# Shaping a nanobody against a KTSC domain protein

The target is a KTSC domain-containing protein from Eubacteriales. Its binding site combines strands rich in aromatic residues with loops that offer backbone groups for hydrogen bonding.

Target sequence: MNGKRMCQSYEIIDSRRVGDTEVVLGYSPTEVSPYVTWKCYAYDNFQGYNYGRYFGDEQAARKNMKQRVDELREELPPGHPDWKPRRHRKDPGMER

Starting nanobody: EVQVVESGGGLVQPGGSLRLSCAASGFSFREYRAIIGWYRQAPGNQHERVAIIFDDGSTYYPDSVKGRFTISRDNAKNTGYLQMNSLKSEDTAVYYCATQVELEPNYVSTYWGQGTQVTVSS

Here is the predicted structure of the unmutated complex.
Amino acid sequence: MNGKRMCQSYEIIDSRRVGDTEVVLGYSPTEVSPYVTWKCYAYDNFQGYNYGRYFGDEQAARKNMKQRVDELREELPPGHPDWKPRRHRKDPGMER
Amino acid sequence: EVQVVESGGGLVQPGGSLRLSCAASGFSFREYRAIIGWYRQAPGNQHERVAIIFDDGSTYYPDSVKGRFTISRDNAKNTGYLQMNSLKSEDTAVYYCATQVELEPNYVSTYWGQGTQVTVSS
């Protein structure tokens, strides 16, 4: 079995864990918006999908995924293994 | 009982224009953060996405129609629109409107219309 991870009709095709948060990328060929990013959290064993952002193409969705990951890393305490210093950031999320 | 109904299709000459409408009932675009899309299918082909308009008004178009097609919405009338300019014979297809609504967090549902025929021919 290939172990497909789904949220409704969206298959989770990529994910990145930062501390207790996971950012996932979903794809559905049948929904109006084929791509989505969500956050999932450790407290419910990553079962809930939260704060969806919807996109018309994969490039836009992956830029958003990276932005969400970078923001999470910047919010960790310095010294955490996933921590990343804040830097200048273009705002690609306006491009949906 | 949710309904999505397309209108405005027809026969048009190459270079002409048509405006399609997508009227929704049984739910509110504003209340459910509706995302509206237009798709088309010609005989023997797969469905092709031609436009999306998101709840915040931002849009997406594939290269095949960019610059010629414009999607818009009127939330007060619960209606989406597709303005098609500079039409070509290859735009001939059945055009479908679809709405994606978020019924609750992380739960979306999609409602499709029955389609409206657009024929571009001399």

All structures, and all verdicts on whether a mutation helps or harms binding, are computed rather than measured. Numbering runs sequentially along each chain, not by an antibody scheme, and residues belong to the nanobody unless marked as the target's.

At the start, Phe54 in the CDR2 loop rests against target Tyr54, Phe55 and Arg96, while Asp55 and Asp56 form salt bridges with that arginine. In CDR3, Gln100 hydrogen-bonds to target Tyr10 and the backbone of target Val32 and Ser33.

## Candidate 1

With tryptophan in place of Phe54, tyrosine in place of Thr59 and tryptophan in place of Gln100, predicted binding suffers. No reliable pose emerges. Thr59 in CDR2 only grazes target Arg96, but Phe54 and Gln100 are closely engaged and may lack room for tryptophan's double ring. The starting design stays.

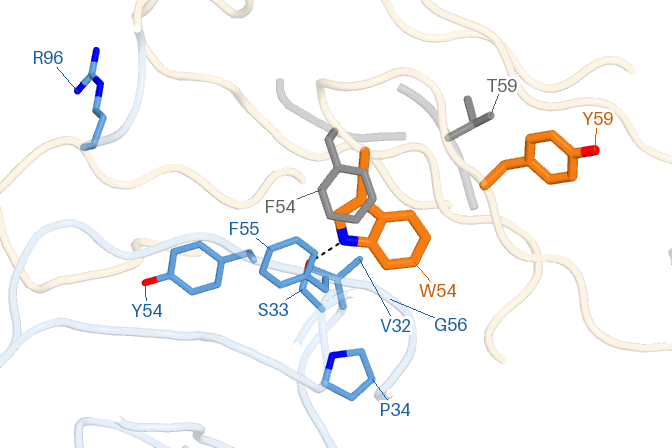
Tryptophan in place of Phe54 and tyrosine in place of Thr59 near target Tyr54, Phe55 and Arg96, with old side chains gray, new ones orange and target residues blue. Here and below, any dashes link polar atoms that lie close in one sampled model; some don't hold up in repeat predictions, and the text doesn't count them.

## Candidate 2

Glycine in place of both Arg33 and Ser58 is evaluated next, and the prediction is favorable. Position 33 in CDR1 has no stable target contact before or after. In CDR2, Ser58 lies against target Arg96, whereas glycine only brushes target Met94 and Arg96.

The neighbors rearrange: Asp55 loses its salt bridge, Asp56 gains one with target Arg53, Lys66 pairs with target Glu95, and Thr59 bonds backbone to backbone with target Arg96. Glycine's flexibility may permit this. Both mutations carry forward.

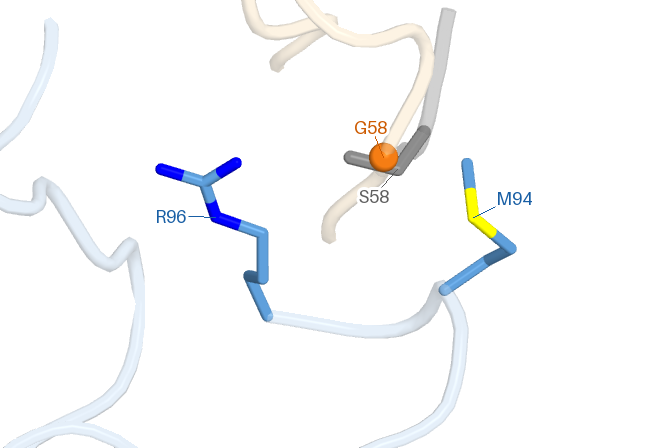
Glycine in place of Ser58, beside target Met94 and Arg96.

## Candidate 3

Per the model, glutamate in place of Asp56 and arginine in place of Tyr60 probably impair recognition severely. In CDR2, Asp56 pairs with target Arg53 and Arg96, and Tyr60 lies against target Gly56, Asp57 and Arg96. The candidate cannot be placed confidently; a longer acid and a new positive charge may upset this charged patch. Neither is kept.

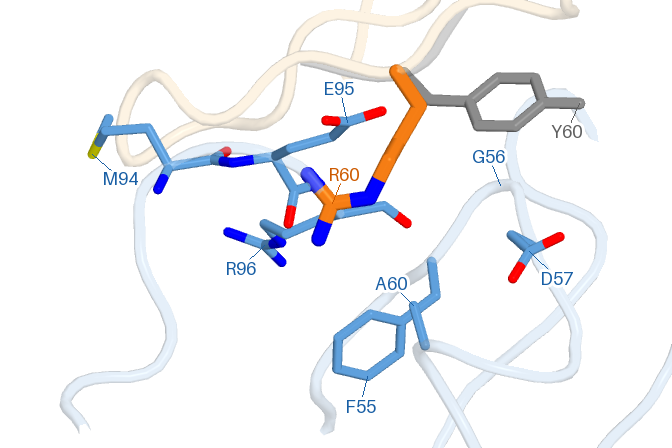
Arginine in place of Tyr60, overlaid on the earlier pose near target Gly56, Asp57 and Arg96.

## Candidate 4

With histidine in place of Gly58 and glutamine in place of Tyr60, predicted binding suffers badly. The new contacts are uncertain. Histidine adds bulk where glycine skims target Met94 and Arg96, and glutamine removes the ring that covers target Gly56 and Asp57. Either could be responsible, and both are dropped.

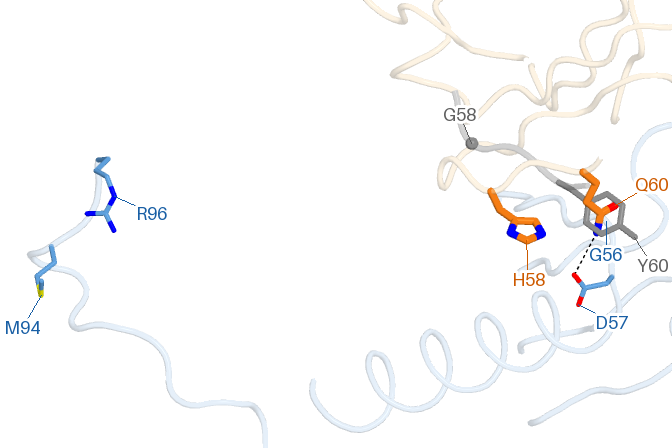
Glutamine in place of Tyr60 and histidine in place of Gly58, near target Gly56, Asp57, Met94 and Arg96.

## Candidate 5

For alanine in place of Ile52, tryptophan in place of Phe54 and threonine in place of Tyr60, the computed call is strongly unfavorable. No dependable pose results. Ile52 normally meets target Val32, so shrinking it and Tyr60 while enlarging Phe54 plausibly spoils the fit across CDR2. The best design so far stands.

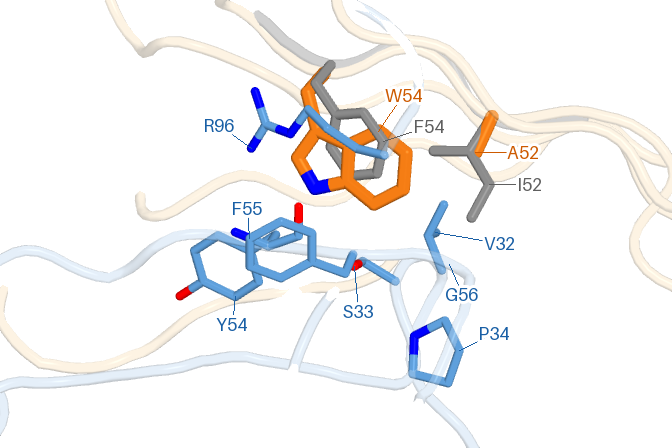
Tryptophan in place of Phe54 and alanine in place of Ile52, overlaid on the earlier pose near target Val32, Tyr54 and Phe55.

## Candidate 6

The model suggests that tryptophan in place of Gln100 and methionine in place of Asn106 greatly impair recognition. The pose is unresolved. Asn106 in CDR3 only grazes target Gln8 and Tyr49, but Gln100 hydrogen-bonds to target Tyr10, Val32 and Ser33. Its amide both donates and accepts hydrogen bonds, which tryptophan is unlikely to mimic. The pair is discarded.

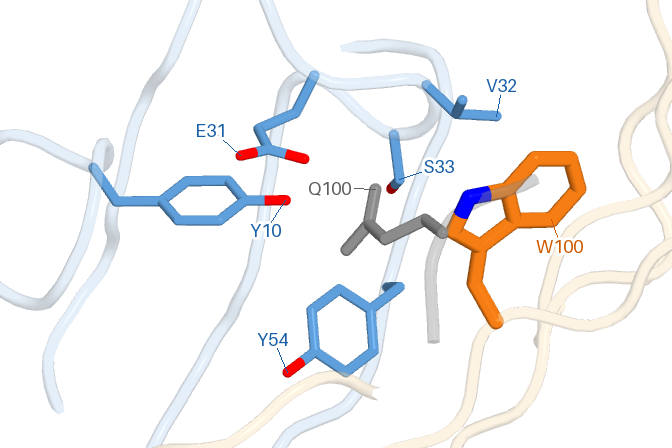
Tryptophan in place of Gln100, among target Tyr10, Glu31, Val32 and Ser33.

## Candidate 7

With tyrosine in place of Phe54 and alanine in place of Val108, predicted binding falls sharply. Tyrosine adds a hydroxyl to the ring beside target Tyr54 and Phe55. Val108 in CDR3 bonds to target Gln8 through its backbone, which alanine could also do. Without a trustworthy pose, the contacts do not explain so large a loss. Neither mutation stays.

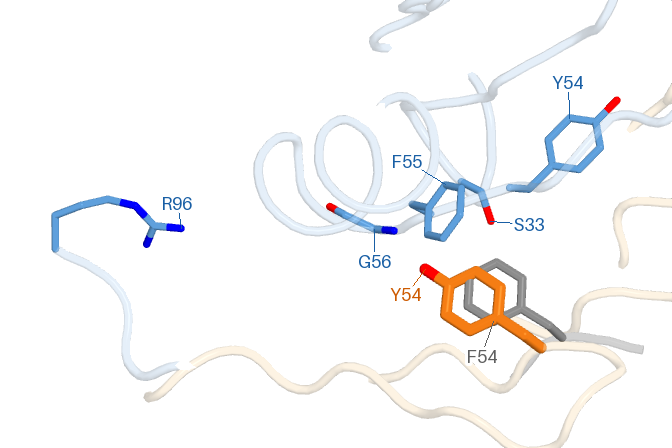
Tyrosine in place of Phe54, near target Ser33, Tyr54, Phe55 and Gly56.

## Candidate 8

Arginine in place of Tyr32 and aspartate in place of Glu102 are evaluated together, and the prediction is strongly favorable. In CDR1, Tyr32 has no lasting contact, but arginine lies against target Tyr51. In CDR3, Glu102 merely brushes target Tyr54, whereas aspartate hydrogen-bonds to it and to the backbone of target Tyr51 and Gly52. The shorter acid may hold the same charge at a more suitable distance.

The pose shifts, bringing Ile35 and Phe54 against target Ser33, while framework Tyr39 releases target Glu31 and Val32. This becomes the best design so far.

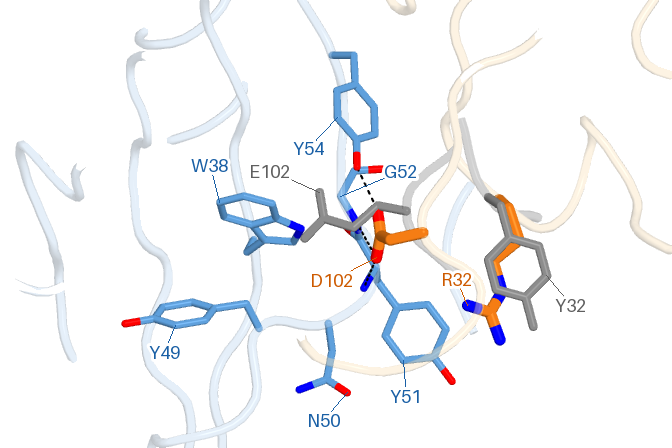
Aspartate in place of Glu102 and arginine in place of Tyr32 near target Tyr51, Gly52 and Tyr54, with the earlier binder overlaid on the new pose.

## Candidate 9

Per the model, phenylalanine in place of Gly33, serine in place of Asp55 and tryptophan in place of Pro105 probably weaken recognition greatly. Phenylalanine presses on target Tyr54, which glycine only skims. However, serine loses Asp55's hold on target Arg53, Tyr54 and Phe55, and tryptophan loses Pro105's contact with target Gly48 and Asn50. The pose shifts, and the losses apparently outweigh the added packing. The candidate is set aside.

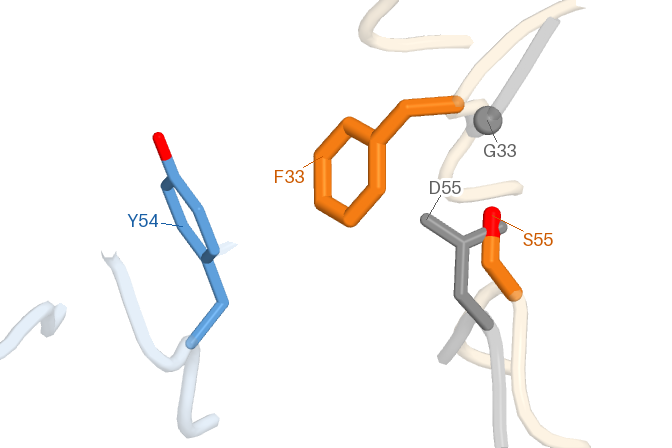
Serine in place of Asp55 and phenylalanine in place of Gly33 near target Tyr54, with the earlier binder overlaid on the new pose.

## Candidate 10

With histidine in place of Phe54 and leucine in place of Tyr107, predicted binding suffers heavily. Histidine gains a hydrogen bond to target Ser33 but no longer packs against target Tyr54, and Asp55 slips off target Phe55. Position 107 in CDR3 only grazes target Gln8 either way. The smaller, more polar ring may suit this surface poorly. Both are dropped.

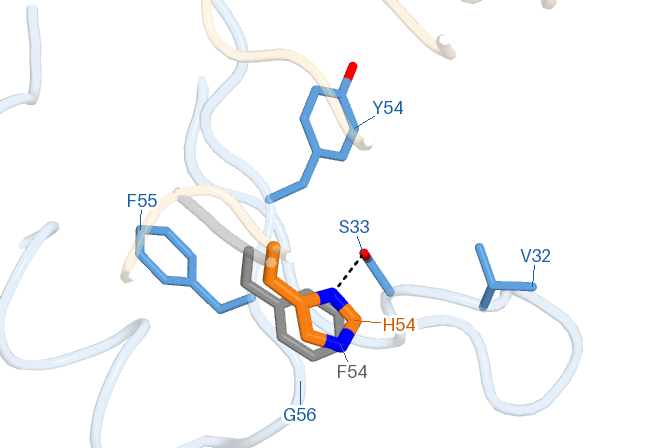
Histidine in place of Phe54, beside target Ser33, Tyr54, Phe55 and Gly56.

## Candidate 11

For arginine in place of Ile35, proline in place of Phe54 and serine in place of Asp55, the computed verdict is strongly unfavorable. No convincing pose appears. Arginine brings charge and length where Ile35 meets target Val32, Ser33 and Tyr54, and proline may distort the adjacent backbone bond between position 55 and target Tyr54. None is retained.

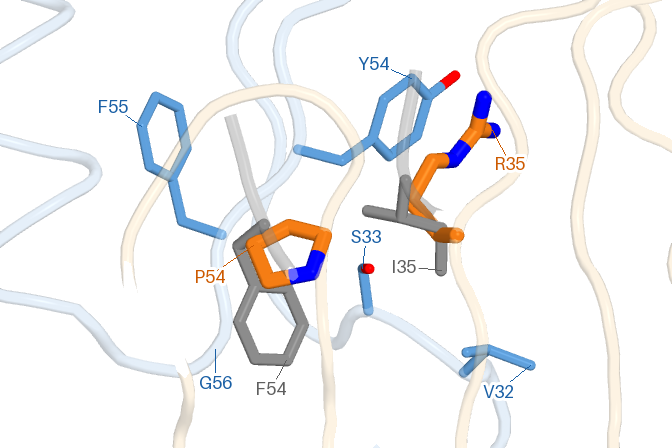
Proline in place of Phe54 and arginine in place of Ile35, near target Val32, Ser33 and Tyr54.

## Candidate 12

Arginine in place of Gly33 and proline in place of Val108 are expected to impair recognition severely. The restored arginine finds no steady partner, losing glycine's light touch on the target. Val108 by now nestles against target Gln8, Trp38 and Tyr54. Proline keeps only the packing with target Gln8 and loses the backbone hydrogen bond to it, plausibly because it has no amide hydrogen. The pose shifts, and the pair is rejected.

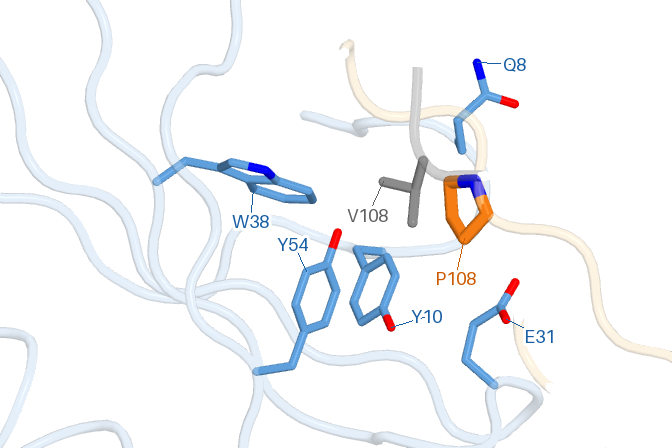
Proline in place of Val108, near target Gln8, Trp38 and Tyr54.

## Candidate 13

With glycine in place of Ala34, alanine in place of Ile35 and tyrosine in place of Glu104, predicted binding improves. The direct contacts do not explain why: positions 34 and 104 still only brush target Tyr54 and Tyr49, respectively, and Ala35 packs less than isoleucine.

Elsewhere, the backbones of nanobody Glu31 and Arg32 gain hydrogen bonds to target Arg53, and Gln100 settles against target Val32, although Asp55 and Pro105 lose some packing. Smaller side chains may let CDR1 sit closer. All three mutations carry forward.

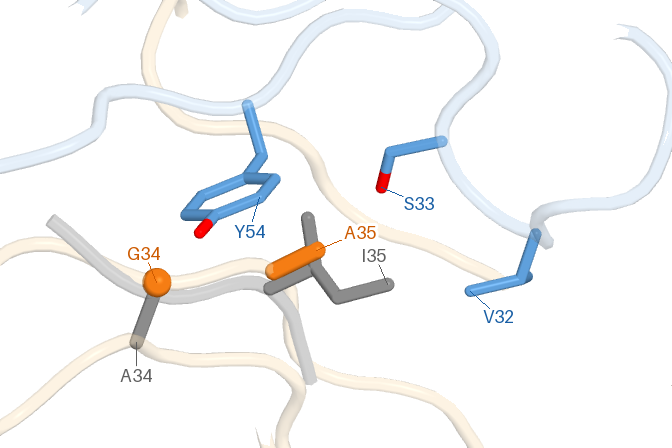
Alanine in place of Ile35 and glycine in place of Ala34, near target Val32, Ser33 and Tyr54.

## Candidate 14

Tryptophan in place of Gln100 and serine in place of Val108 are assessed, and the prediction is strongly unfavorable. Tryptophan still touches target Val32 but forfeits glutamine's hydrogen bonds to target Tyr10, Glu31 and Ser33. Serine keeps the backbone bond to target Gln8 and adds a hydrogen bond to target Tyr54, but loses valine's packing. The new bond seems poor compensation, and neither mutation is kept.

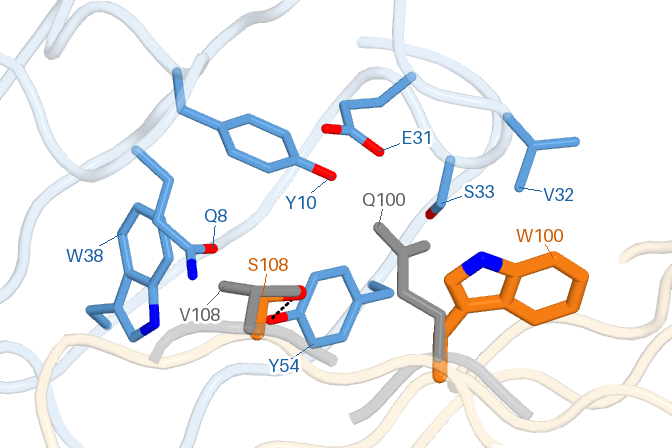
Tryptophan in place of Gln100 and serine in place of Val108, among target Gln8, Tyr10, Val32, Trp38 and Tyr54.

## Candidate 15

Per the model, methionine in place of Phe54 and leucine in place of Asp55 probably damage recognition badly. The original pair covers the target from Arg53 to Gly56, while the candidate has no reliable placement. Hydrophobicity alone appears not to replace a flat ring and an acid next to a target arginine. The best design so far is unchanged.

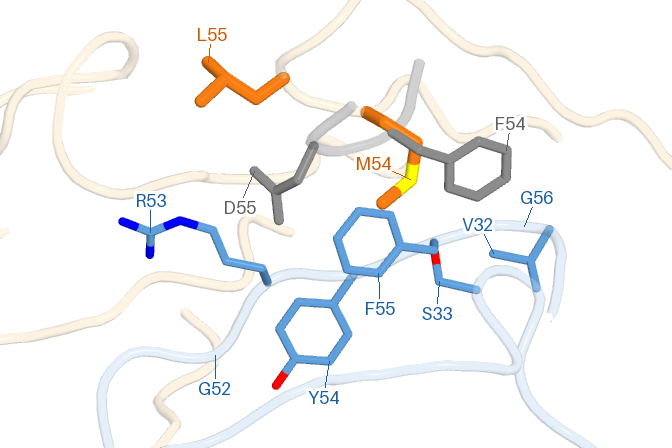
Methionine in place of Phe54 and leucine in place of Asp55, along target Arg53, Tyr54 and Phe55.

## Candidate 16

With threonine in place of Arg30 and proline in place of Asp102, predicted binding drops steeply. The pose is uncertain. Arg30 in CDR1 only skims target Arg53 and Met94, but Asp102 hydrogen-bonds to target Trp38 and Tyr54 and the backbone of target Tyr51 and Gly52. Proline's side chain cannot do this, making it the likelier cause. Both are discarded.

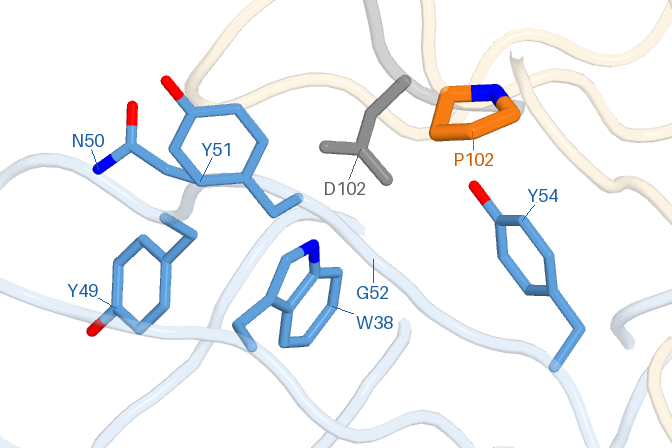
Proline in place of Asp102, near target Trp38, Tyr51, Gly52 and Tyr54.

## Candidate 17

For proline in place of Arg30 and valine in place of Phe54, the computed call is strongly unfavorable. Valine still meets target Tyr54 and Phe55 but no longer reaches target Ser33 or Gly56. Proline makes no stable contact, and nanobody Glu31 and Arg32 lose their backbone bonds to target Arg53, perhaps because CDR1 is constrained. Neither carries forward.

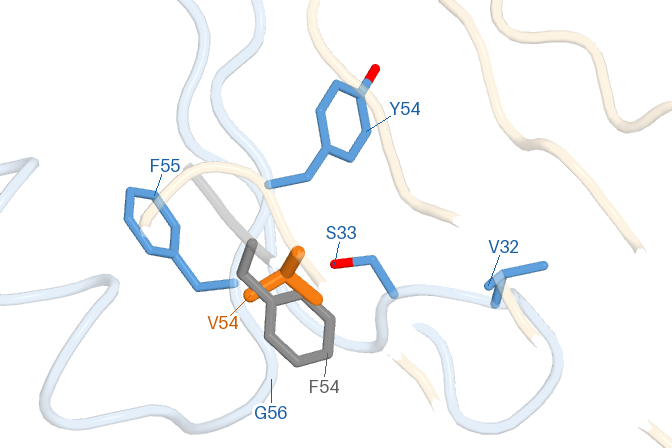
Valine in place of Phe54, near target Ser33, Tyr54, Phe55 and Gly56.

## Candidate 18

According to the model, tyrosine in place of both Phe54 and Asn106 probably impairs recognition greatly. At position 54, tyrosine keeps phenylalanine's partners. At 106, it trades hydrogen bonds with the backbone of target Gln47 and Tyr49 for bonding to target Tyr43. CDR1 also loses contacts with target Tyr51 and Arg53. Losing asparagine may explain the result, though the hydroxyl at 54 could contribute. Both are dropped.

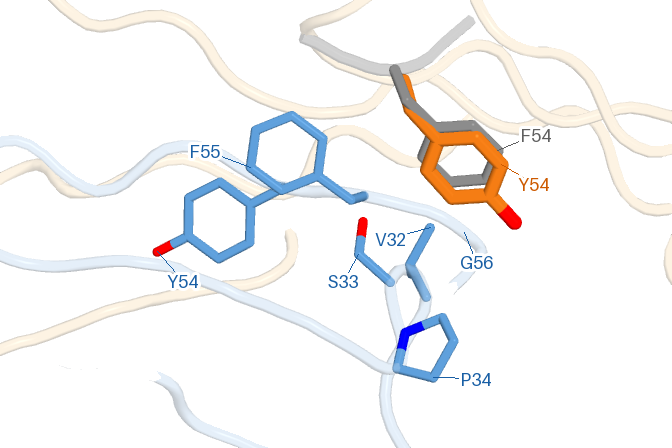
Tyrosine in place of Phe54, beside target Ser33, Tyr54, Phe55 and Gly56.

## What this target wants from a binder

Candidate 13 is the best design overall, with a confidently modelled interface and far better predicted binding than the start. It carries the mutations of candidates 2, 8 and 13: Arg32, Gly33, Gly34, Ala35, Gly58, Asp102 and Tyr104.

Final nanobody: EVQVVESGGGLVQPGGSLRLSCAASGFSFRERGGAIGWYRQAPGNQHERVAIIFDDGGTYYPDSVKGRFTISRDNAKNTGYLQMNSLKSEDTAVYYCATQVDLYPNYVSTYWGQGTQVTVSS

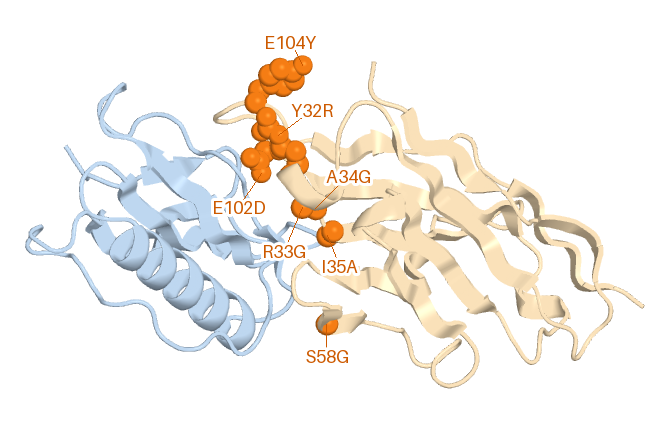
The final complex, with the target pale blue, the nanobody pale orange and side chains that differ from the start as orange spheres.

Because mutations always come in groups here, preferences at single positions are inferences. The predictions favor a binder that surrounds target Tyr54. In CDR2, that means a nonpolar aromatic ring at 54 and aspartate at 55 lying along the target strand, with Ile52 against target Val32. In CDR1, they favor arginine at 32 against target Tyr51, followed by small residues that may help the backbone reach target Arg53.

In CDR3, they favor compact hydrogen-bonding side chains: Gln100 toward target Tyr10, Glu31 and Ser33, Asp102 toward target Trp38, Tyr54 and nearby backbone, and Asn106 toward the backbone of target Gln47 and Tyr49. Val108 supplies nonpolar packing and a backbone bond to target Gln8.

The predictions argue against replacing Phe54, Asp55 or Tyr60, adding bulk at 100 or 106, and putting proline where a residue hydrogen-bonds to the target. They favor a close fit and well-placed hydrogen bonds over larger side chains.